# Design review: a minibinder against a Bacteroidota four helix bundle protein

The target is a four helix bundle protein from Bacteroidota, or possibly one domain of it.

Target sequence: MATINNFEDLEIWQQSRSLCQLIQKECLLNPKFLNHDKNQIDRSSASIMDNIAEGFEREGNKEFINFLTMSKGSAGEVRSQLIRAFDRNYLDEEILIF

Starting binder: PEFDLDEQFRIYQAEFARLLAAARASTDPEEKRRLLRELKIALLEAEAALDNSDAMNIVEEGRPLGEEYEEKARKIAEVWRKVEELEQ

Predicted complex (target, then binder):
């Protein structure tokens, strides 16, 4: 992206949006997930996006740094939750699809 | 569409190098602090891109990125250490 005028122009926000869309497809719409586990990953993944957006909307680089740090924490939660989802057999290990 | 993690990381590494060089060359304390904050933002953006890509790989492939993640994380950590040195 050449110009950053809105948080939608940030590559990391766009990437986090793509991650949230993938989580919806593979987790939130997945009947194998218990509702509690869906709610957890929904909140954690949304926080990745929302912290980036909120950090951008606040003035000053110090605020942006703080919110990006919180977004990183939420990404860690999502990674942990995905590993647990595989351990619980909610998600299948993907065999190459070609 | 998929993340192009390798291309994004090359962009981040160029930004790290530029900001680090500018921060080292600066003789104005206010400008140096501003450049280091910009560098911290670039570092956090790179970490977010790496972590998001790893999460997507876990969802899609059932496994983390592995050595690719570790290599990139190590490079990011190296730059964080240089930021800390410049702030002391």
């Amino acid at each position: 992206m050449a110009t950053i005028n809105n948080f939608e122009d940030l590559e990391i926000w766009q990437q986090s949006r793509s991650l949230c869309q993938l989580i919806q497809k593979e987790c939130l719409l997945n009947p194998k997930f218990l509702n509690h586990d869906k709610n957890q990953i929904d909140r954690s993944s949304a926080s990745i996006m929302d912290n980036i957006a909120e950090g951008f909307e606040r003035e000053g680089n110090k605020e942006f740094i703080n919110f990006l740090t919180m977004s990183k924490g939420s990404a860690g939660e999502v990674r942990s939750q995905l590993i647990r989802a595989f351990d619980r057999n909610y998600l299948d290990e993907e065999i190459l699809i070609f | 569409p998929e993340f192009d993690l390798d291309e994004q990381f090359r962009i981040y590494q160029a930004e790290f190098a530029r900001l680090l060089a500018a921060a080292r060359a600066s003789t104005d304390p206010e400008e140096k602090r501003r450049l280091l904050r910009e560098l911290k933002i670039a570092l956090l953006e790179a970490e977010a891109a790496l972590d998001n890509s790893d999460a997507m790989n876990i969802v899609e492939e059932g496994r983390p990125l592995g050595e690719e993640y570790e290599e990139k994380a190590r490079k990011i950590a190296e730059v964080w250490r240089k930021v800390e040195e410049l702030e002391q």

All structures here, and every verdict on whether binding rises, falls or holds, are computed rather than measured.

## 1. I11R

With I11R, predicted binding goes up. The isoleucine in binder helix 1 has no lasting contact with the target, whereas the longer, positive arginine forms a salt bridge with target E11. That pairing probably helps, as may new hydrogen bonds from binder E2 and Q8 to target S18 and Q15. The substitution is carried forward.

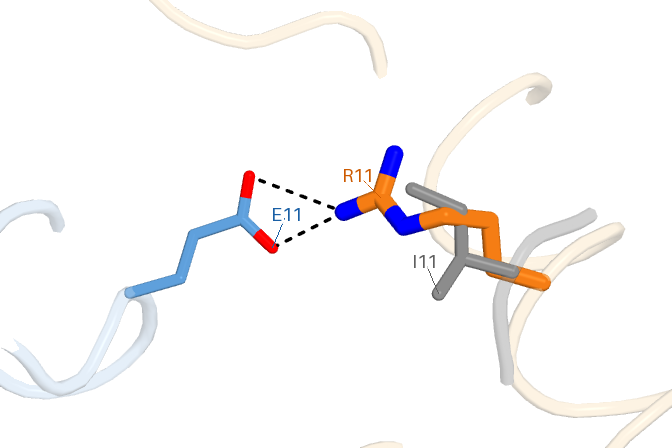
I11R beside target E11, with the old side chain in gray, the new one in orange and the target in blue. Here and below, any dashes link polar atoms that lie close in one sampled model; the description keeps to bonds found in a majority of the models.

## 2. Q8H/G62L

Carrying Q8H/G62L, the binder is expected to bind less readily than the best design so far. Binder Q8 lies against target E11 and hydrogen-bonds to Q15; histidine only grazes E11. In the binder loop, leucine turns glycine's faint contacts into packing against target F86, L91, E93 and L96. Either substitution could be responsible, and neither is kept.

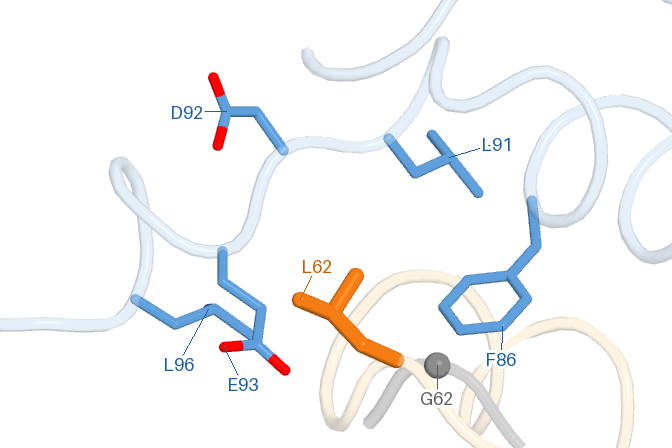
G62L with target F86, L91, D92, E93 and L96.

## 3. A49D/E60L

Modelled binding deteriorates after A49D/E60L. In binder helix 2, position 49 loses its backbone hydrogen bond to target Q15 and brings a negative charge near target E11. Leucine at 60 rests on target L22, as glutamate does. Repulsion from the aspartate is a plausible cause, though it is not tested alone. The pair is dropped.

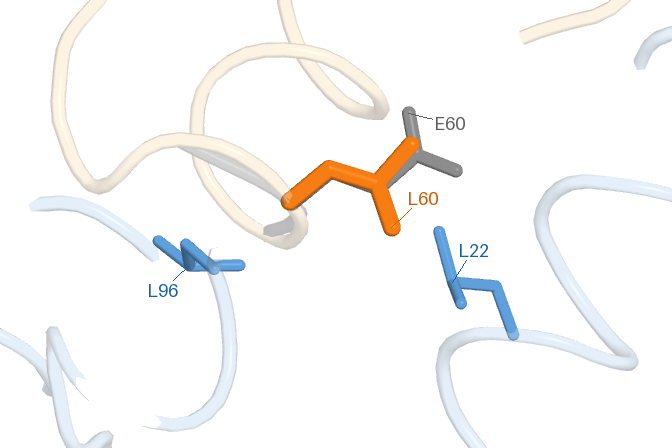
E60L with target L22 and L96.

## 4. E60R

E60R leaves predicted binding essentially unchanged. Both side chains lean on target L22 from helix 2, suggesting that their hydrocarbon stems matter more here than the charges at their tips. The best design so far keeps E60.

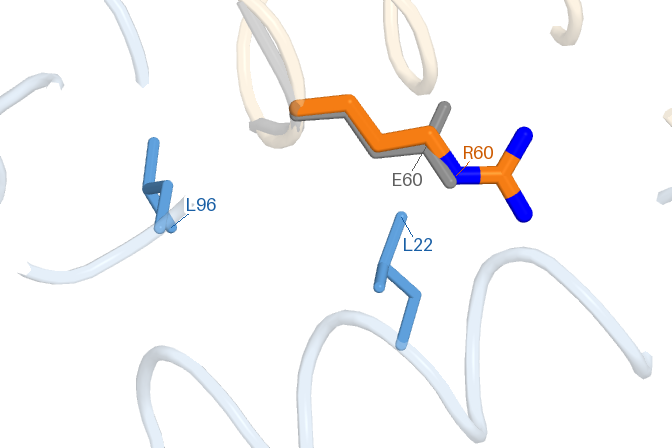
E60R with target L22 and L96.

## 5. A49V/V59I

The computed effect of A49V/V59I is that binding goes up. Isoleucine at 59 meets the same target residues as valine, L22, E26 and L82, and its extra carbon may fill this largely hydrophobic site more fully. Valine at 49 only brushes target I12 and Q15, without alanine's backbone hydrogen bond, while binder Q8 gains a hydrogen bond to target E11. The credit cannot be divided, and both substitutions join I11R.

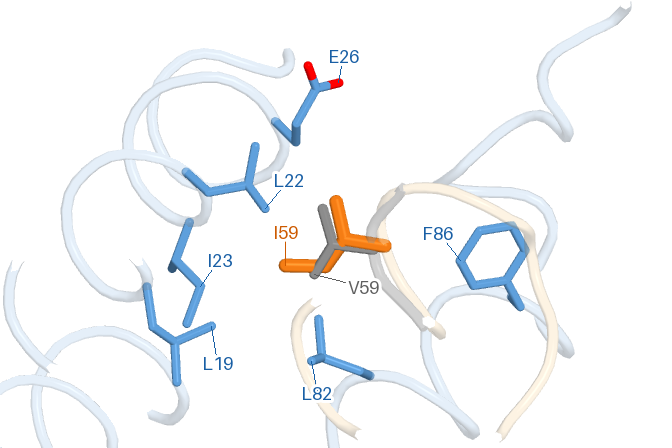
V59I among target L19, L22, I23, E26, L82 and F86.

## 6. R37A/I58R

Given R37A/I58R, the binder is predicted to bind more readily. Early in helix 2, alanine keeps the contact with target N61, gives up I65 and K62, and removes a positive charge from beside that lysine. Late in the helix, arginine lies along target R79 and L82, where isoleucine covers L82, I83 and F86.

Binder E47 gains a salt bridge to target K72, while binder D54 loses its bridge to target R79. Relief of repulsion may contribute, but neither substitution is isolated. Both are carried forward.

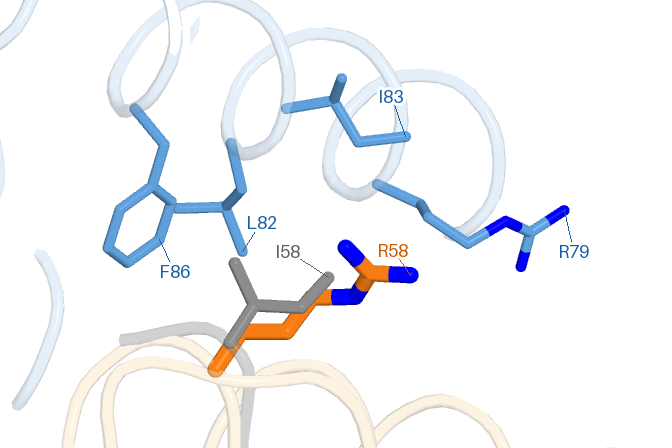
I58R with target R79, L82, I83 and F86.

## 7. R34L/G62S

After R34L/G62S, modelled binding remains comparable. Binder position 34 hardly reaches target N61 as either arginine or leucine. Serine at 62 settles against target F86 and E93, which glycine only skims, with no evident benefit. Both positions seem peripheral, and neither substitution is kept.

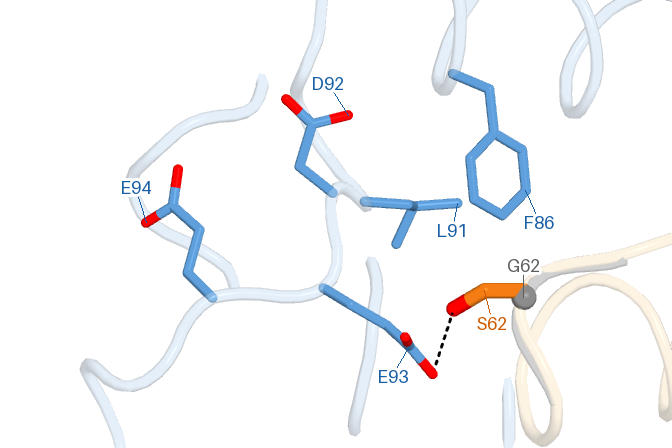
G62S with target F86, L91, D92, E93 and E94.

## 8. E61N

E61N makes little difference to predicted binding. Binder E61, at the end of helix 2, sits near the similarly negative target E94. Asparagine removes that pairing and retains only a glancing contact, so the repulsion is probably mild. The best design so far stands.

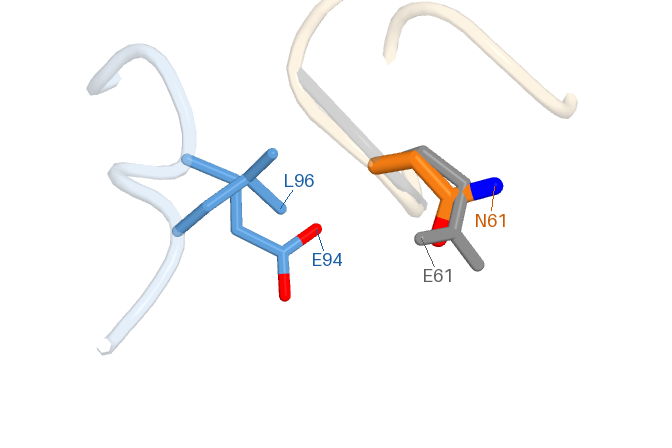
E61N with target E94 and L96.

## 9. D54K/R58H

With D54K/R58H, computed binding goes down. Aspartate at 54 is only loosely in touch with target R79, and lysine puts a like charge next to it. Histidine at 58 leaves target R79, keeps L82 and adds I83 and F86. Less favorable surroundings for target R79 may explain the loss, through either substitution. Both are set aside.

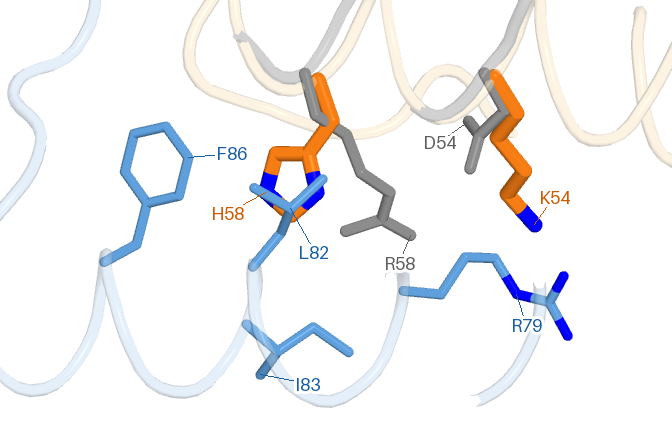
D54K and R58H with target R79, L82, I83 and F86.

## 10. I41Q/L65P

Bearing I41Q/L65P, the binder is expected to bind far less readily, and it adopts a different pose. Binder I41 nestles against target N61, F64 and I65; the polar glutamine loses F64 and scarcely meets the others. Binder loop position 65 has no stable target contact before or after, but proline could restrict its backbone. Lost hydrophobic packing, a distorted loop or both may be responsible. Neither substitution is kept.

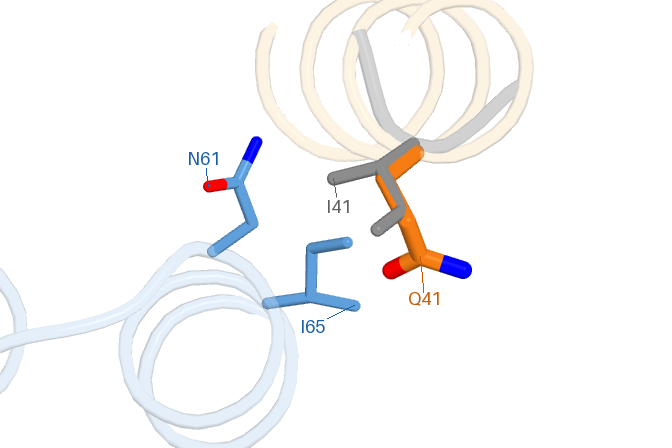
I41Q with target N61 and I65, the old binder superimposed on the new pose.

## 11. E45W/E61Q

Predicted binding deteriorates after E45W/E61Q. Glutamate at 45 contacts target I12, and tryptophan extends this to L10 and F64. However, binder A48 loses target I12, and binder Q8 loses its packing on target E11 and its hydrogen bond to Q15. Glutamine at 61 swaps the like charge near target E94 for light contact with E93 and L96. Since the similar E61N is tolerated, the bulky tryptophan is the likelier cause. The mutant is dropped.

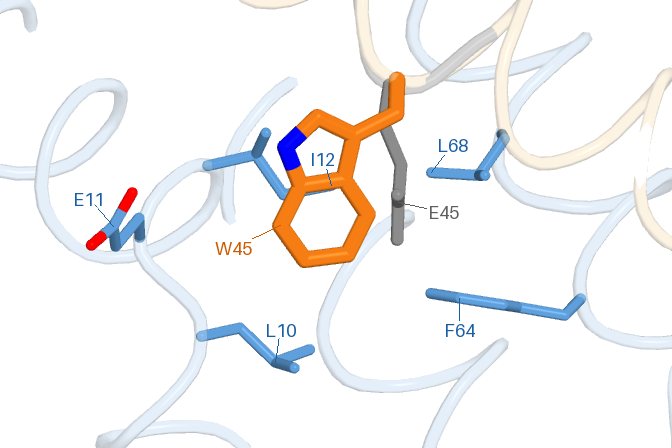
E45W with target L10, E11, I12, F64 and L68.

## 12. E60R

E60R, now on a background that includes A49V/V59I and R37A/I58R, again leaves modelled binding about the same. Arginine takes over glutamate's contact with target L22, reinforcing the impression that either charge suits this position. It is not adopted.

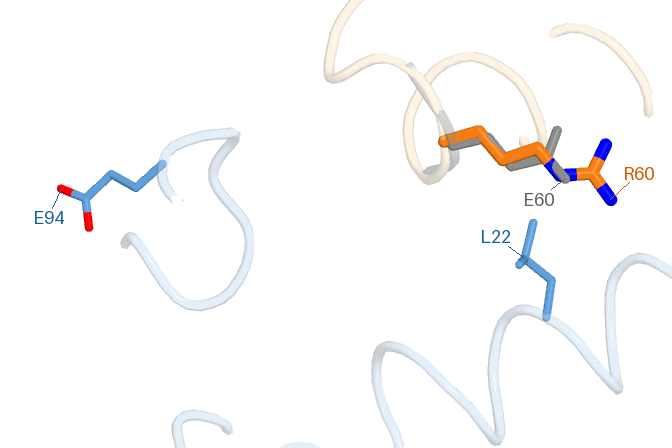
E60R with target L22 and E94.

## 13. K40I/A55Q

The predicted result of K40I/A55Q is that binding drops sharply. Isoleucine at 40 preserves lysine's contact with target I65. Alanine at 55 sits on target L19, while glutamine also reaches V78, R79 and L82 and hydrogen-bonds to the backbone of A75. A larger, polar side chain may crowd this mostly hydrophobic spot, although a cost from K40I cannot be excluded. Neither is retained.

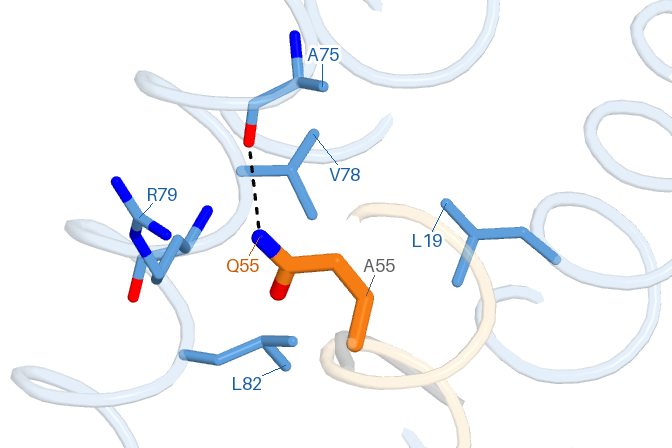
A55Q among target L19, A75, V78, R79 and L82.

## 14. A37S/M56I

With A37S/M56I, the binder is expected to bind much as before. Serine touches target N61 just as alanine does. Isoleucine keeps methionine's hydrophobic partners, target L19 and L22, and loses S18; holding those leucines may be enough. Hydrogen bonds from binder Q8 and V49 to target Q15 also disappear without a clear penalty. The best design so far is unchanged.

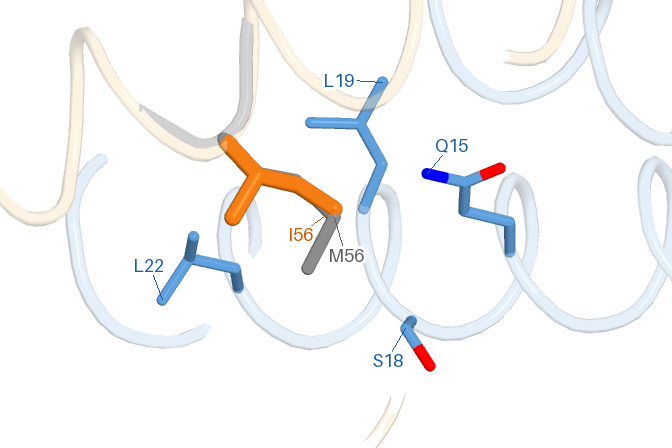
M56I with target Q15, S18, L19 and L22.

## 15. N52Y

Computed binding remains comparable after N52Y. Midway along helix 2, asparagine rests on target Q15, whereas tyrosine spreads across I12, Q15, S16, L19 and I48. Small losses elsewhere, including binder D51's contact with target A75, may offset this, but the contacts do not settle why the ring brings no gain. Binder N52 stays.

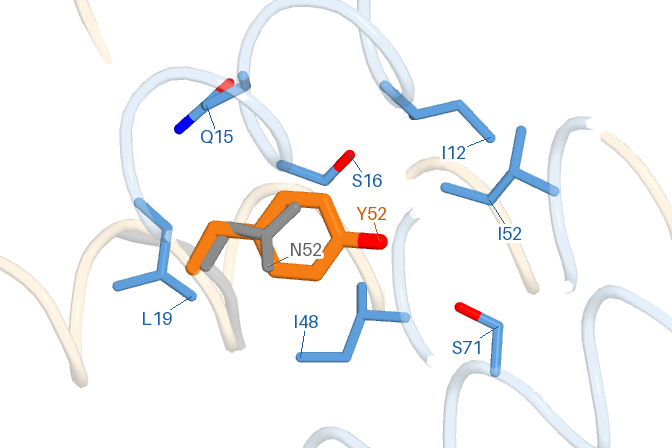
N52Y among target I12, Q15, S16, L19 and I48.

## 16. N52V/D54W

N52V/D54W greatly weakens predicted binding. Valine at 52 keeps target Q15 and adds S16 and L19. Tryptophan at 54 replaces a marginal contact with target R79 by packing against R79 and L82. Meanwhile, binder Q8 and V49 lose hydrogen bonds to target E11 and Q15, respectively. The large ring might unsettle the helix, or branched valine might fit poorly, but the contacts leave the size of the loss unexplained. Both are discarded.

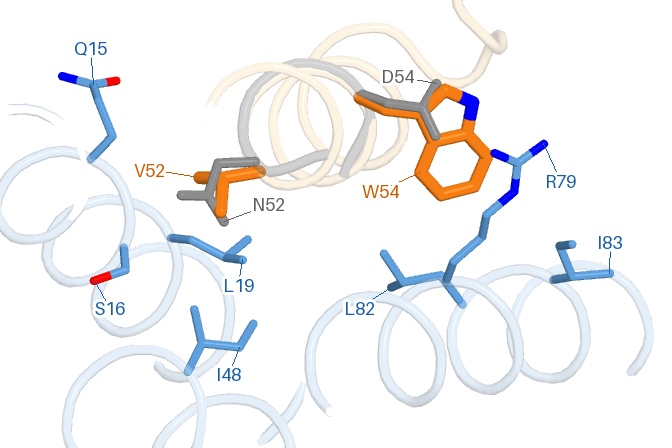
N52V and D54W with target Q15, S16, L19, R79 and L82.

## 17. E45W/R58Y

With E45W/R58Y, modelled binding falls steeply. Tryptophan again reaches beyond target I12 to L10 and F64. Tyrosine at 58 abandons target R79 and L82 for I83 and F86, while binder D54 regains its salt bridge to target R79. Both mutants containing E45W fare poorly, and the deeper loss here hints at an added cost from tyrosine. The pair is not kept.

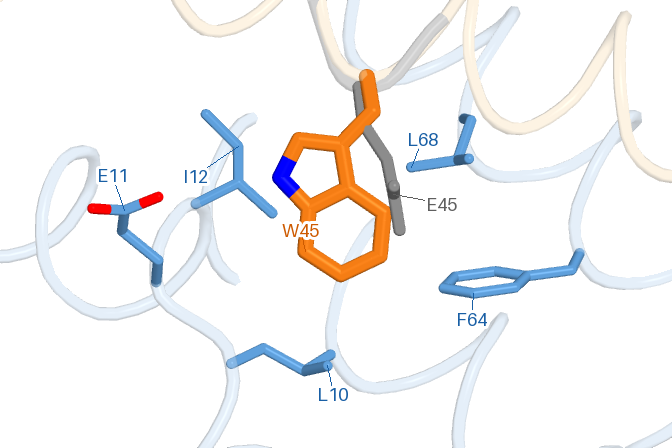
E45W beside target L10, E11, I12, F64 and L68.

## 18. D51Q/S53H

Carrying D51Q/S53H, the binder is predicted to bind about as before. Glutamine at 51 gives up the salt bridge to target R79 but keeps A75, and it both lies against target K72 and hydrogen-bonds to its backbone. These contacts may compensate for the bridge. Histidine at 53 preserves serine's hydrogen bond to target Q15. Neither substitution goes forward.

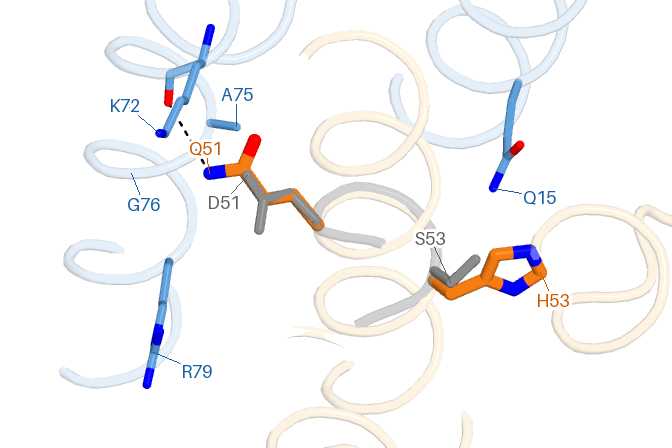
D51Q and S53H with target Q15, K72, A75, G76 and R79.

## 19. G62N

Predicted binding remains comparable after G62N. Asparagine rests on target F86, where glycine only skirts F86 and the target's acidic D92, E93 and E94. As with serine, a modest polar side chain appears tolerated in this binder loop without adding much. Glycine is retained.

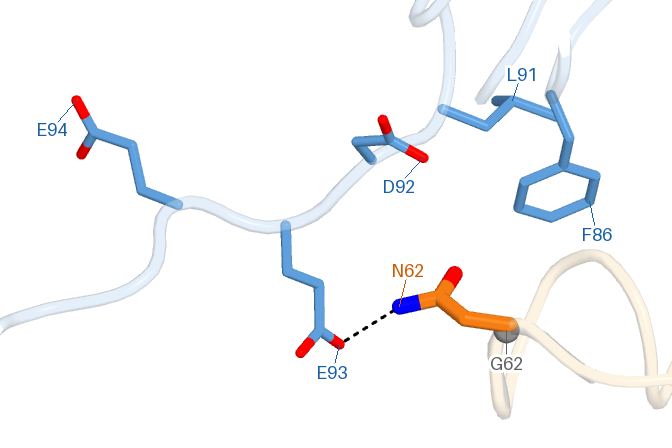
G62N with target F86, L91, D92, E93 and E94.

## The best design and what this target wants

The best design overall is mutant 6, which carries I11R/R37A/A49V/I58R/V59I. It is predicted to bind far better than the starting binder, and its interface is modelled with confidence.

Final binder: PEFDLDEQFRRYQAEFARLLAAARASTDPEEKRRLLAELKIALLEAEAVLDNSDAMNRIEEGRPLGEEYEEKARKIAEVWRKVEELEQ

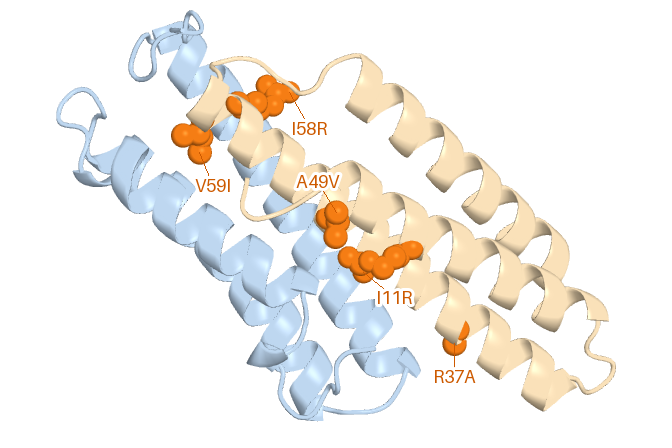
The final complex, with the target in pale blue, the binder in pale orange and side chains that differ from the start as orange spheres.

The predictions favor a binder whose helix 2 lays aliphatic side chains along the target's hydrophobic surface. At one end, binder I41 and L44 cover target F64, I65 and L68. At the other, a small A55, methionine or isoleucine at 56, and I59 cover target L19, L22 and L82.

Around this core, they favor complementary charges. The clearest case is binder R11 opposite target E11, the only gain traced to a single substitution. Binder E47 and D51 pair with target K72 and R79, though glutamine appears acceptable at 51, and binder Q8 and S53 offer hydrogen bonds to target Q15. A small, uncharged residue at binder 37 is favored together with R58, as is V49 together with I59. Binder positions 34, 60, 61 and 62 tolerate some variation with little reward.

The predictions argue against like charges facing target E11 from binder 49 or target R79 from binder 54. They also argue against glutamine at binder 41 or 55, tryptophan at 45 or 54, and aromatic rings at 58, although each of these warnings rests on paired substitutions. Overall, they favor close fit and matched charge over bulk that simply touches more of the target.